Client: A glutamate on one of the target's helices faces a methionine, a tyrosine and two acidic side chains of my antibody Fv. The target is an RNA-binding protein from Gammaproteobacteria, possibly a single domain.

Target: MVILLSDLPDKVEKKELKELVEQYHPVRQVAPCAEYQGKCVEWRVELGDADREVANYVTDKLNGYYWKGCHLNAYCPVFQSSSAA

Starting antibody: VH: QVQLQQSGPRLVRPSQTLSLTCAISGDSITSSRAMWSWIRQSPSRGLEWLGRTYYGGEWENDYAVSVKSRITVNPDTSRNQFTLQLNSVTPEDTALYYCARRGLLYSPGDPGALDYWGQGTLVTVSS VL: QSALTQPASVSGSPGQSITISCTGTSSDVGYYNFVNWYQQHPDKAPKVLLYEATERASGVSSRFSGSKSGNTASLTISGLQAEDQADYHCSSPASGSNRVFGGGTKLTVL

Modelled complex:
């Protein structure tokens, strides 16, 4: 399952996001998803061996989470590839 | 109920490898719901996190900077256990060693903390 | 030398309240909101009291409470009892996939 993170601090690194999300659940992959003016504004985080119920729980914990001076936006897309299962 | 049972030698000579085993019952080492950790405790440094292993689709390890060059933590899925290897030990590695589980925060009331600990193994490094 | 600073000892009388501080940096306590507190009685493994700085673990008395501001977390024990005599440790994740502990605080109940 994949979650999307946005409203992040400037200069966020892939490793920092992995560390944050792994306070809740193991992460298989972190990748930039969208850019604006050369900066990544949205990050795709693939959770390891998680179903939608687990992904929704992690999203609920991270959405609005205060981190590095920002309140994060987190959501779990309704439509995702089932081949990742 | 999750239980962690430690085993391994209590006396190790300087420059040798310290090896400890942590056997898991009531949970699976391949669970994506936990991370498997080693911690040690000494009078001079208190509790010191050493590292972890966990399975999130692949086996991953994280190690404390202070021991990163000397430590290996390995899962053994066939025996449902994990091991600590600490190379090139000195008397400063004398400590009470614990294994512990870090539970994940997706069940109500489950802490994202070290919630189950082994019984501890006092390892003395001396000649 | 511990990464997080705790007082070495604190004492109190039964029924009183005490507070134990845990001071880190912007790379650990100030970076995350995942400070954990552990209680350790003599010859026993640590036991989790609080997680996420303020949340009590299952079965932990409401006499234990936590707070966090900036780089400092605090554990408060109200209605002090003889059984509270123990060592108390704070812990935090740190940047670089690390975890750090405080030096520990010995609580004596007089």
């Amino acid at each position: 399952m994949v979650i999307l993170l946005s409203d992040l601090p400037d200069k966020v690194e892939k490793k920092e996001l992995k560390e944050l999300v792994e306070q809740y659940h193991p992460v298989r992959q972190v990748a930039p998803c969208a850019e604006y003016q050369g900066k990544c504004v949205e990050w795709r985080v693939e959770l390891g061996d998680a179903d939608r119920e687990v992904a929704n729980y992690v999203t609920d914990k991270l959405n609005g989470y205060y981190w590095k001076g920002c309140h994060l936006n987190a959501y779990c897309p309704v439509f995702q590839s089932s081949s990742a299962a | 109920q999750v239980q962690l049972q430690q085993s391994g030698p209590r006396l190790v000579r300087p420059s040798q490898t310290l090896s400890l085993t942590c056997a898991i019952s009531g949970d699976s080492i391949t669970s994506s719901r936990a991370m498997w950790s080693w911690i040690r405790q000494s009078p001079s440094r208190g509790l010191e996190w050493l590292g972890r292993t966990y399975y999130g689709g692949e086996w991953e390890n994280d190690y404390a900077v202070s021991v990163k060059s000397r430590i290996t933590v390995n899962p053994d899925t066939s025996r449902n256990q994990f091991t600590l290897q600490l190379n090139s030990v000195t008397p400063e590695d004398t400590a009470l060693y614990y294994c512990a589980r870090r539970g994940l925060l997706y069940s109500p009331g489950d802490p994202g903390a070290l919630d189950y600990w082994g019984q501890g193994t006092l390892v003395t490094v001396s000649s | 030398q511990s990464a997080l600073t705790q007082p070495a000892s604190v004492s109190g009388s039964p029924g009183q309240s005490i507070t134990i501080s845990c001071t880190g940096t912007s790379s650990d306590v100030g970076y995350y909101n995942f400070v954990n507190w552990y209680q350790q009685h003599p010859d026993k493994a640590p036991k989790v009291l609080l997680y996420e700085a303020t949340e009590r673990a299952s079965g932990v008395s409401s006499r234990f409470s936590g707070s966090k501001s900036g780089n400092t977390a605090s554990l408060t024990i109200s209605g002090l009892q003889a059984e509270d005599q123990a060592d108390y440790h704070c812990s935090s994740p740190a940047s670089g996939s690390n975890r750090v502990f405080g030096g520990g605080t010995k609580l004596t109940v007089l």

Consultant: That is target Glu22, numbering sequentially along each chain rather than by an antibody scheme. Every structure and effect here is predicted, with no binding measurements involved. We'll call the best design so far the template.

Client: Would heavy-chain Gly56Gln/light-chain Pro93Glu hurt binding?

Consultant: Yes, it's predicted to hurt badly. Heavy-chain Gly56, in CDR-H2, grazes target Pro26, Arg28 and Gly48, while light-chain Pro93, in CDR-L3, rests against target Gln23. The mutant has no reliable pose, but losing proline may loosen that loop.

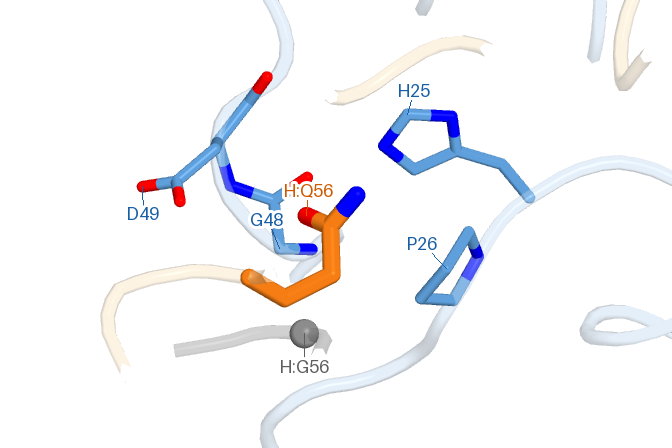
Heavy-chain Gly56Gln near target His25, Pro26, Gly48 and Asp49, with old side chains gray, new ones orange and target residues blue. In every panel, a dashed line is a polar contact in that particular model; the description keeps to bonds found in a majority of the models.

Client: Briefly: heavy-chain Gly57Ser/Glu60Val and binding?

Consultant: A severe predicted loss. In CDR-H2, Gly57 skims target Arg28 and Glu60 forms a salt bridge with target Lys18. Valine removes a negative charge near target Glu22 but sacrifices that bridge, possibly a poor trade. Its new contacts are uncertain.

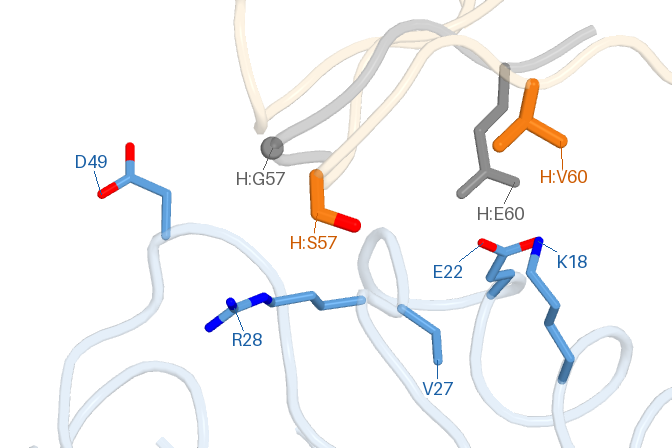
Heavy-chain Gly57Ser/Glu60Val beside target Lys18, Glu22 and Arg28.

Client: Can light-chain Phe34Arg/Glu52Arg out-bind the template?

Consultant: No, it's predicted to fall far short. Phe34 in CDR-L1 lies against target Leu20, Gln23 and Tyr24, and Glu52 in CDR-L2 pairs with target Lys61. No dependable pose emerges; arginines plausibly suit neither that largely nonpolar patch nor the lysine's charge.

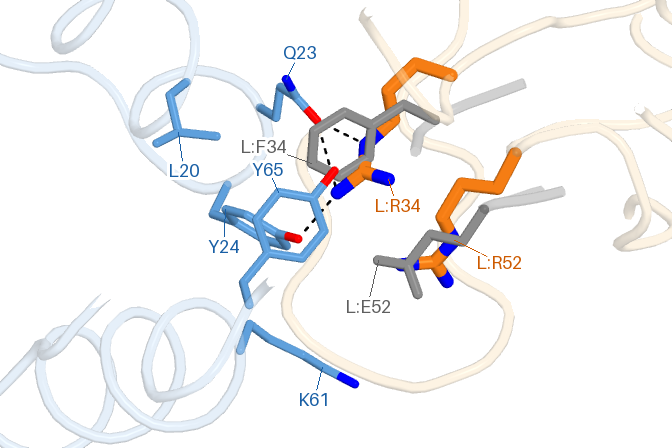
Light-chain Phe34Arg/Glu52Arg with target Leu20, Gln23, Tyr24 and Lys61.

Client: Should I expect heavy-chain Ser32Lys/Leu105His to boost binding?

Consultant: No, expect a steep decline. Ser32 in CDR-H1 touches target Asp49, and Leu105 in CDR-H3 meets target Tyr24. Lysine could complement the aspartate but may not fit, and histidine is more polar than leucine. Without a trustworthy pose, these remain guesses.

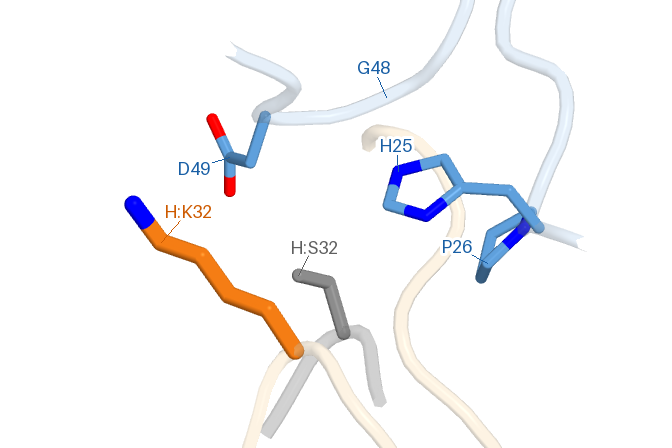
Heavy-chain Ser32Lys near target Gly48 and Asp49.

Client: Does heavy-chain Met35Arg/Arg102Tyr leave binding intact?

Consultant: No, it greatly impairs predicted binding. Met35 in CDR-H1 leans on target Glu22, while Arg102 in CDR-H3 hydrogen-bonds to that residue's backbone and to target Gln23. The mutant's placement is unclear, but tyrosine probably cannot reproduce arginine's flexible reach and multiple donors.

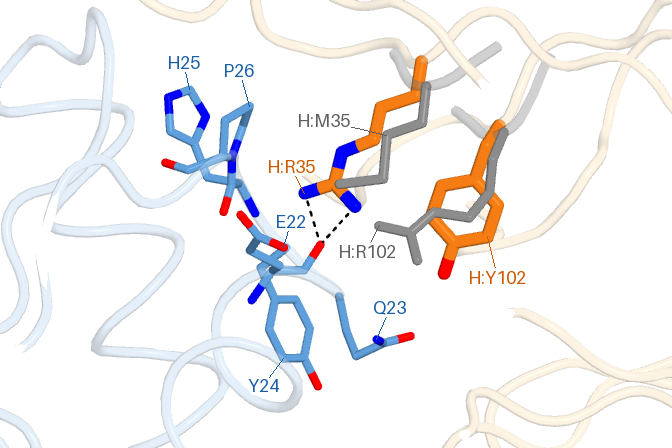
Heavy-chain Met35Arg/Arg102Tyr along target Glu22 through Pro26.

Client: Compare heavy-chain Met35Gln/Tyr106Phe with the template: which binds more tightly?

Consultant: The template, by a wide predicted margin. Tyr106 in CDR-H3 contacts target Val54 and Tyr57. Phenylalanine drops its hydroxyl, while glutamine puts a polar amide in place of the methionine beside target Glu22. With no convincing pose, either could be responsible.

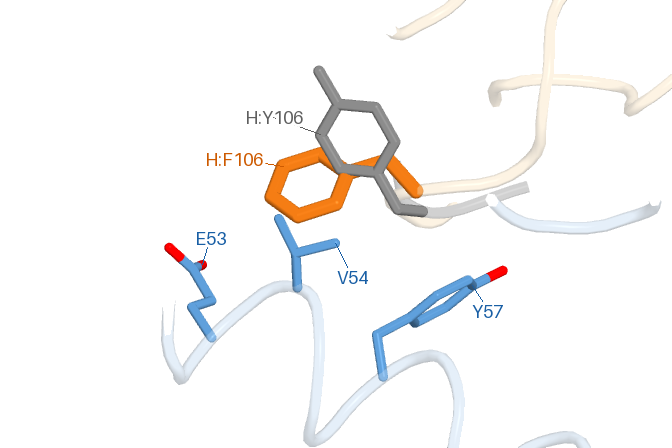
Heavy-chain Tyr106Phe beside target Glu53, Val54 and Tyr57.

Client: Would heavy-chain Gly57Ala/Glu60Gln hurt binding?

Consultant: Yes, it's predicted to hurt greatly. The pose is unresolved, but glutamine, like valine, cannot keep the salt bridge to target Lys18. Both mutants also replace heavy-chain Gly57, so lost backbone freedom is an equally plausible cause.

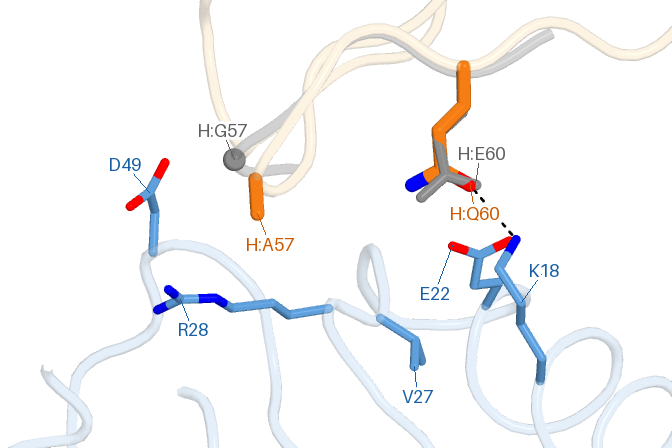
Heavy-chain Gly57Ala/Glu60Gln with target Lys18, Glu22 and Arg28.

Client: Briefly: heavy-chain Arg102Leu/light-chain Ser95Ile and binding?

Consultant: It should be sharply impaired. Leucine's side chain cannot make arginine's hydrogen bonds to target Glu22 and Gln23. The CDR-L3 serine only brushes target Glu19, where isoleucine might put nonpolar bulk beside a charge. No settled pose confirms either idea.

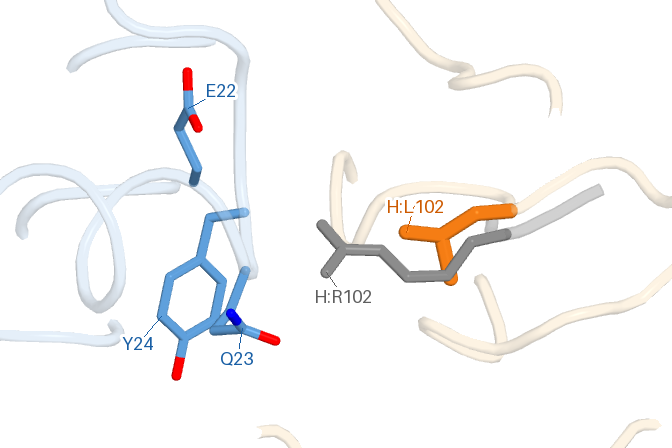
Heavy-chain Arg102Leu near target Glu22, Gln23 and Tyr24.

Client: Can heavy-chain Leu104Phe/Leu105Pro out-bind the template?

Consultant: Yes, by a large predicted margin. In CDR-H3, Leu104 touches target Tyr24 and Pro26, whereas phenylalanine's broad ring spans Gln23 through Pro26. Proline keeps its predecessor's contact with target Tyr24 and adds a backbone hydrogen bond to target Tyr57, perhaps by steadying the loop.

Elsewhere, heavy-chain Arg52 gains a salt bridge to target Glu22 and heavy-chain Tyr106 a hydrogen bond to target His25, though light-chain Glu52 loses its bridge. Both substitutions enter the template.

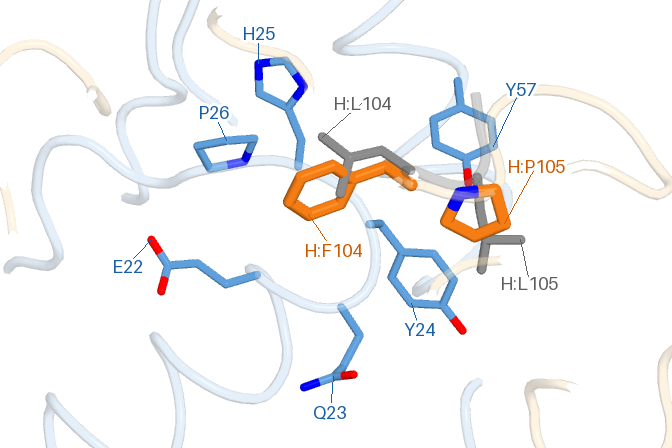
Heavy-chain Leu104Phe/Leu105Pro with target Glu22 through Pro26 and Tyr57.

Client: Should I expect heavy-chain Gly56Asp/Tyr106Phe to boost binding?

Consultant: No, expect a large decline. Aspartate reaches target Arg28 but brings its negative charge close to target Glu22. Phenylalanine touches target His25 and Val54, giving up tyrosine's hydrogen bond to His25 and its packing against Tyr57. Repulsion and the missing hydroxyl may both contribute.

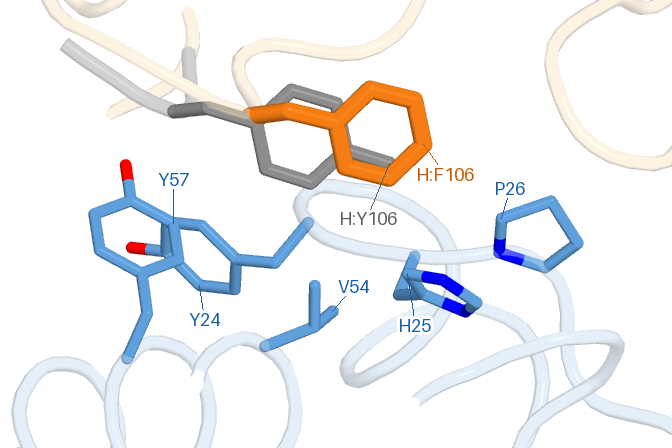
Heavy-chain Tyr106Phe among target His25, Val54 and Tyr57.

Client: Does heavy-chain Phe104Leu/light-chain Tyr32Leu leave binding intact?

Consultant: Yes, predicted binding is essentially untouched. The heavy-chain leucine retains only target Tyr24. In CDR-L1, the new leucine trades target Glu19 for Leu20, Gln23 and Trp67, while light-chain Tyr31 loses target Glu16, Trp67 and Lys68. New nonpolar packing may offset the losses. The template stays.

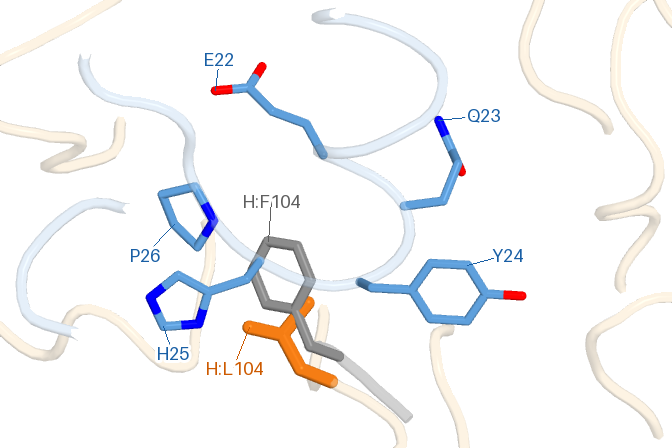
Heavy-chain Phe104Leu along target Glu22 through Pro26.

Client: Which binds more tightly, heavy-chain Phe104Leu/light-chain Asn33Arg or the template?

Consultant: The template is predicted to be far tighter. This leucine keeps only target Pro26. The CDR-L1 arginine, like asparagine, touches target Tyr65, but its hydrogen bonds go to target Gln23, Tyr24 and Lys61 instead. Meanwhile heavy-chain Met35 and Arg52 lose target Glu22, suggesting that the new bonds come with a costly shift.

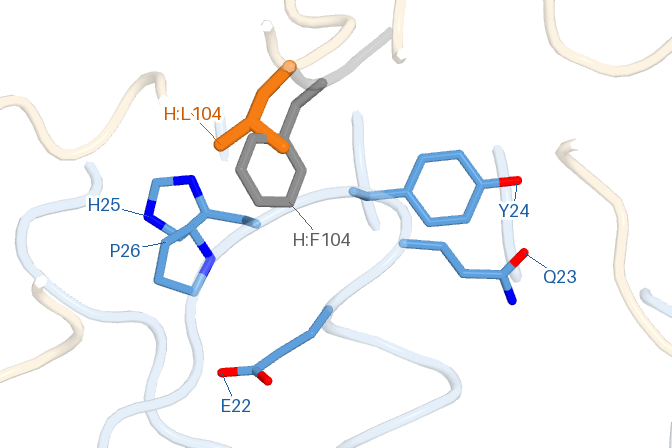
Heavy-chain Phe104Leu beside target Gln23, Tyr24, His25 and Pro26.

Client: Would heavy-chain Ser32Gly/Pro105Arg hurt binding?

Consultant: Yes, it's predicted to hurt a lot. Glycine leaves only a faint contact with target Asp49. Arginine preserves the backbone bond to target Tyr57, but loses the packing against Tyr24 and approaches Lys61, which probably repels it. A new bridge from heavy-chain Arg33 to target Asp51 apparently cannot compensate.

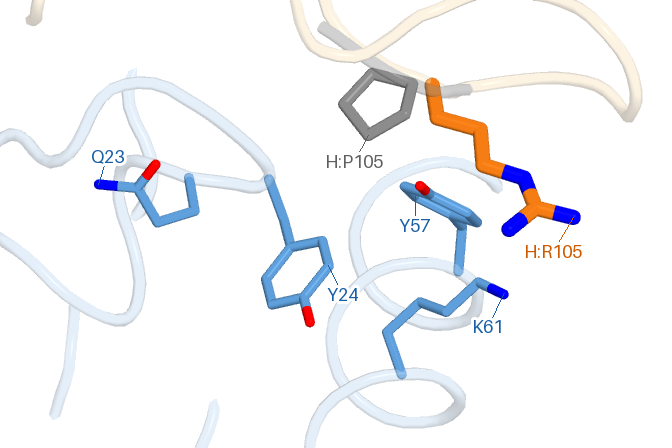
Heavy-chain Pro105Arg near target Tyr24, Tyr57 and Lys61.

Client: Briefly: heavy-chain Arg102Tyr/Tyr106Thr and binding?

Consultant: Heavily impaired, by prediction. Tyrosine bonds to the backbone of target Gln23, abandoning arginine's bond to Glu22, and heavy-chain Met35 and Arg52 lose that glutamate too. Threonine still hydrogen-bonds to target His25 and nestles against Tyr24, Val54 and Tyr57, so I suspect the disruption around Glu22, though neither substitution is isolated.

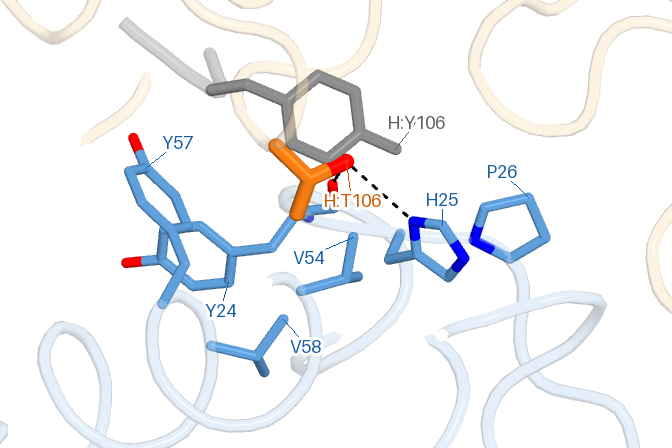
Heavy-chain Tyr106Thr among target Tyr24, His25, Val54 and Tyr57.

Client: Can heavy-chain Met35Arg/Tyr106Phe out-bind the template?

Consultant: No, it should fall far short. Arginine turns methionine's contact with target Glu22 into a salt bridge, but heavy-chain Arg52 and Tyr54 lose their bonds there, so it seems to displace existing partners. Phenylalanine rests against target His25 and Pro26 without tyrosine's hydrogen bond.

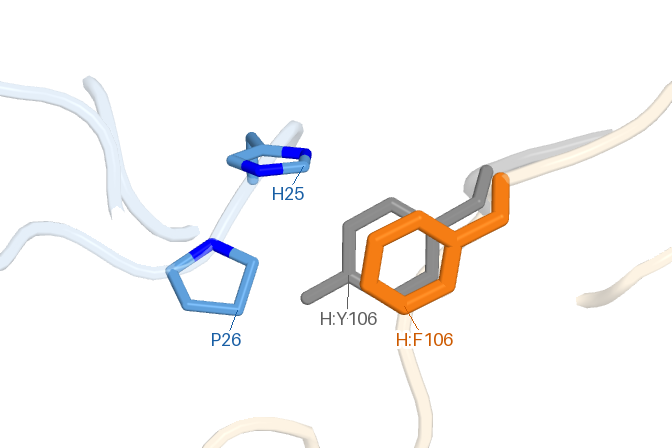
Heavy-chain Tyr106Phe near target His25 and Pro26, with the old binder laid onto the new pose.

Client: Should I expect heavy-chain Gly56Val/light-chain Asn33Gly to boost binding?

Consultant: Yes, a boost is predicted. Valine settles against target Pro26, Val27, Arg28 and Gly48, which glycine merely grazes. It plausibly fills the space without glutamine's length or aspartate's charge. Light-chain Gly33 gives up asparagine's hold on target Tyr65, and heavy-chain Arg102 loses its bond to target Gln23, but heavy-chain Tyr54 and light-chain Tyr31 gain hydrogen bonds to target Lys18 and Lys68, respectively. Both substitutions carry forward, their separate shares unknown.

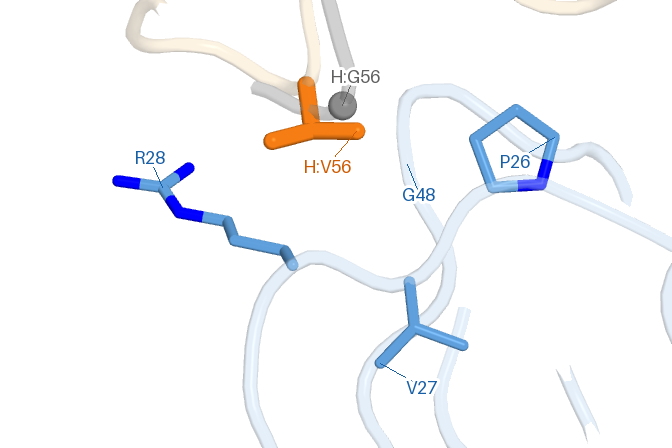
Heavy-chain Gly56Val with target Pro26, Val27, Arg28 and Gly48.

Client: Which design is best overall?

Consultant: Heavy-chain Gly56Val/Leu104Phe/Leu105Pro with light-chain Asn33Gly. Its interface is confidently modelled, and it is predicted to bind far better than the start.

Sequence: VH: QVQLQQSGPRLVRPSQTLSLTCAISGDSITSSRAMWSWIRQSPSRGLEWLGRTYYVGEWENDYAVSVKSRITVNPDTSRNQFTLQLNSVTPEDTALYYCARRGFPYSPGDPGALDYWGQGTLVTVSS VL: QSALTQPASVSGSPGQSITISCTGTSSDVGYYGFVNWYQQHPDKAPKVLLYEATERASGVSSRFSGSKSGNTASLTISGLQAEDQADYHCSSPASGSNRVFGGGTKLTVL

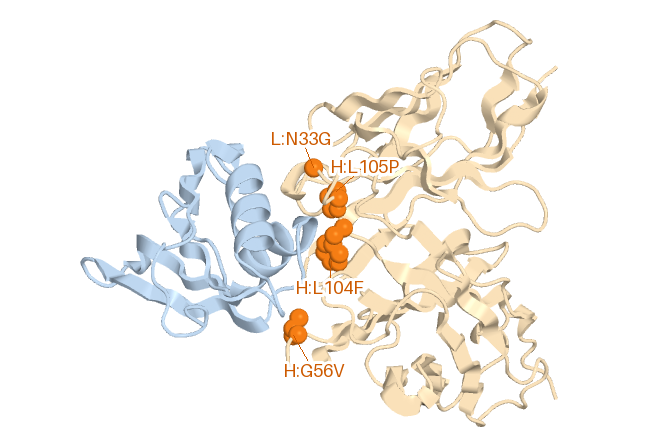
The whole final complex, target pale blue and binder pale orange, with side chains that differ from the start as orange spheres.

Client: What does this target want from a binder?

Consultant: The predictions favor close coverage of target Glu22 through Arg28. On the heavy chain, that means compact, nonpolar Val56, aromatic Phe104 beside rigid Pro105, and Tyr106 offering a hydroxyl to target His25. Heavy-chain Met35, Arg52, Tyr54 and Arg102 surround target Glu22 with packing, positive charge and hydrogen bonds, while heavy-chain Glu60 pairs with target Lys18.

On the light chain, they favor aromatic Phe34 against target Leu20 and Tyr24, Tyr31 against target Trp67, and positive Arg99 opposite target Glu19.

They discourage extra negative charge near target Glu22, positive charge facing target Lys61, and new bonds that displace Glu22's existing partners. Because every substitution comes paired with another, these preferences for single positions remain inferences.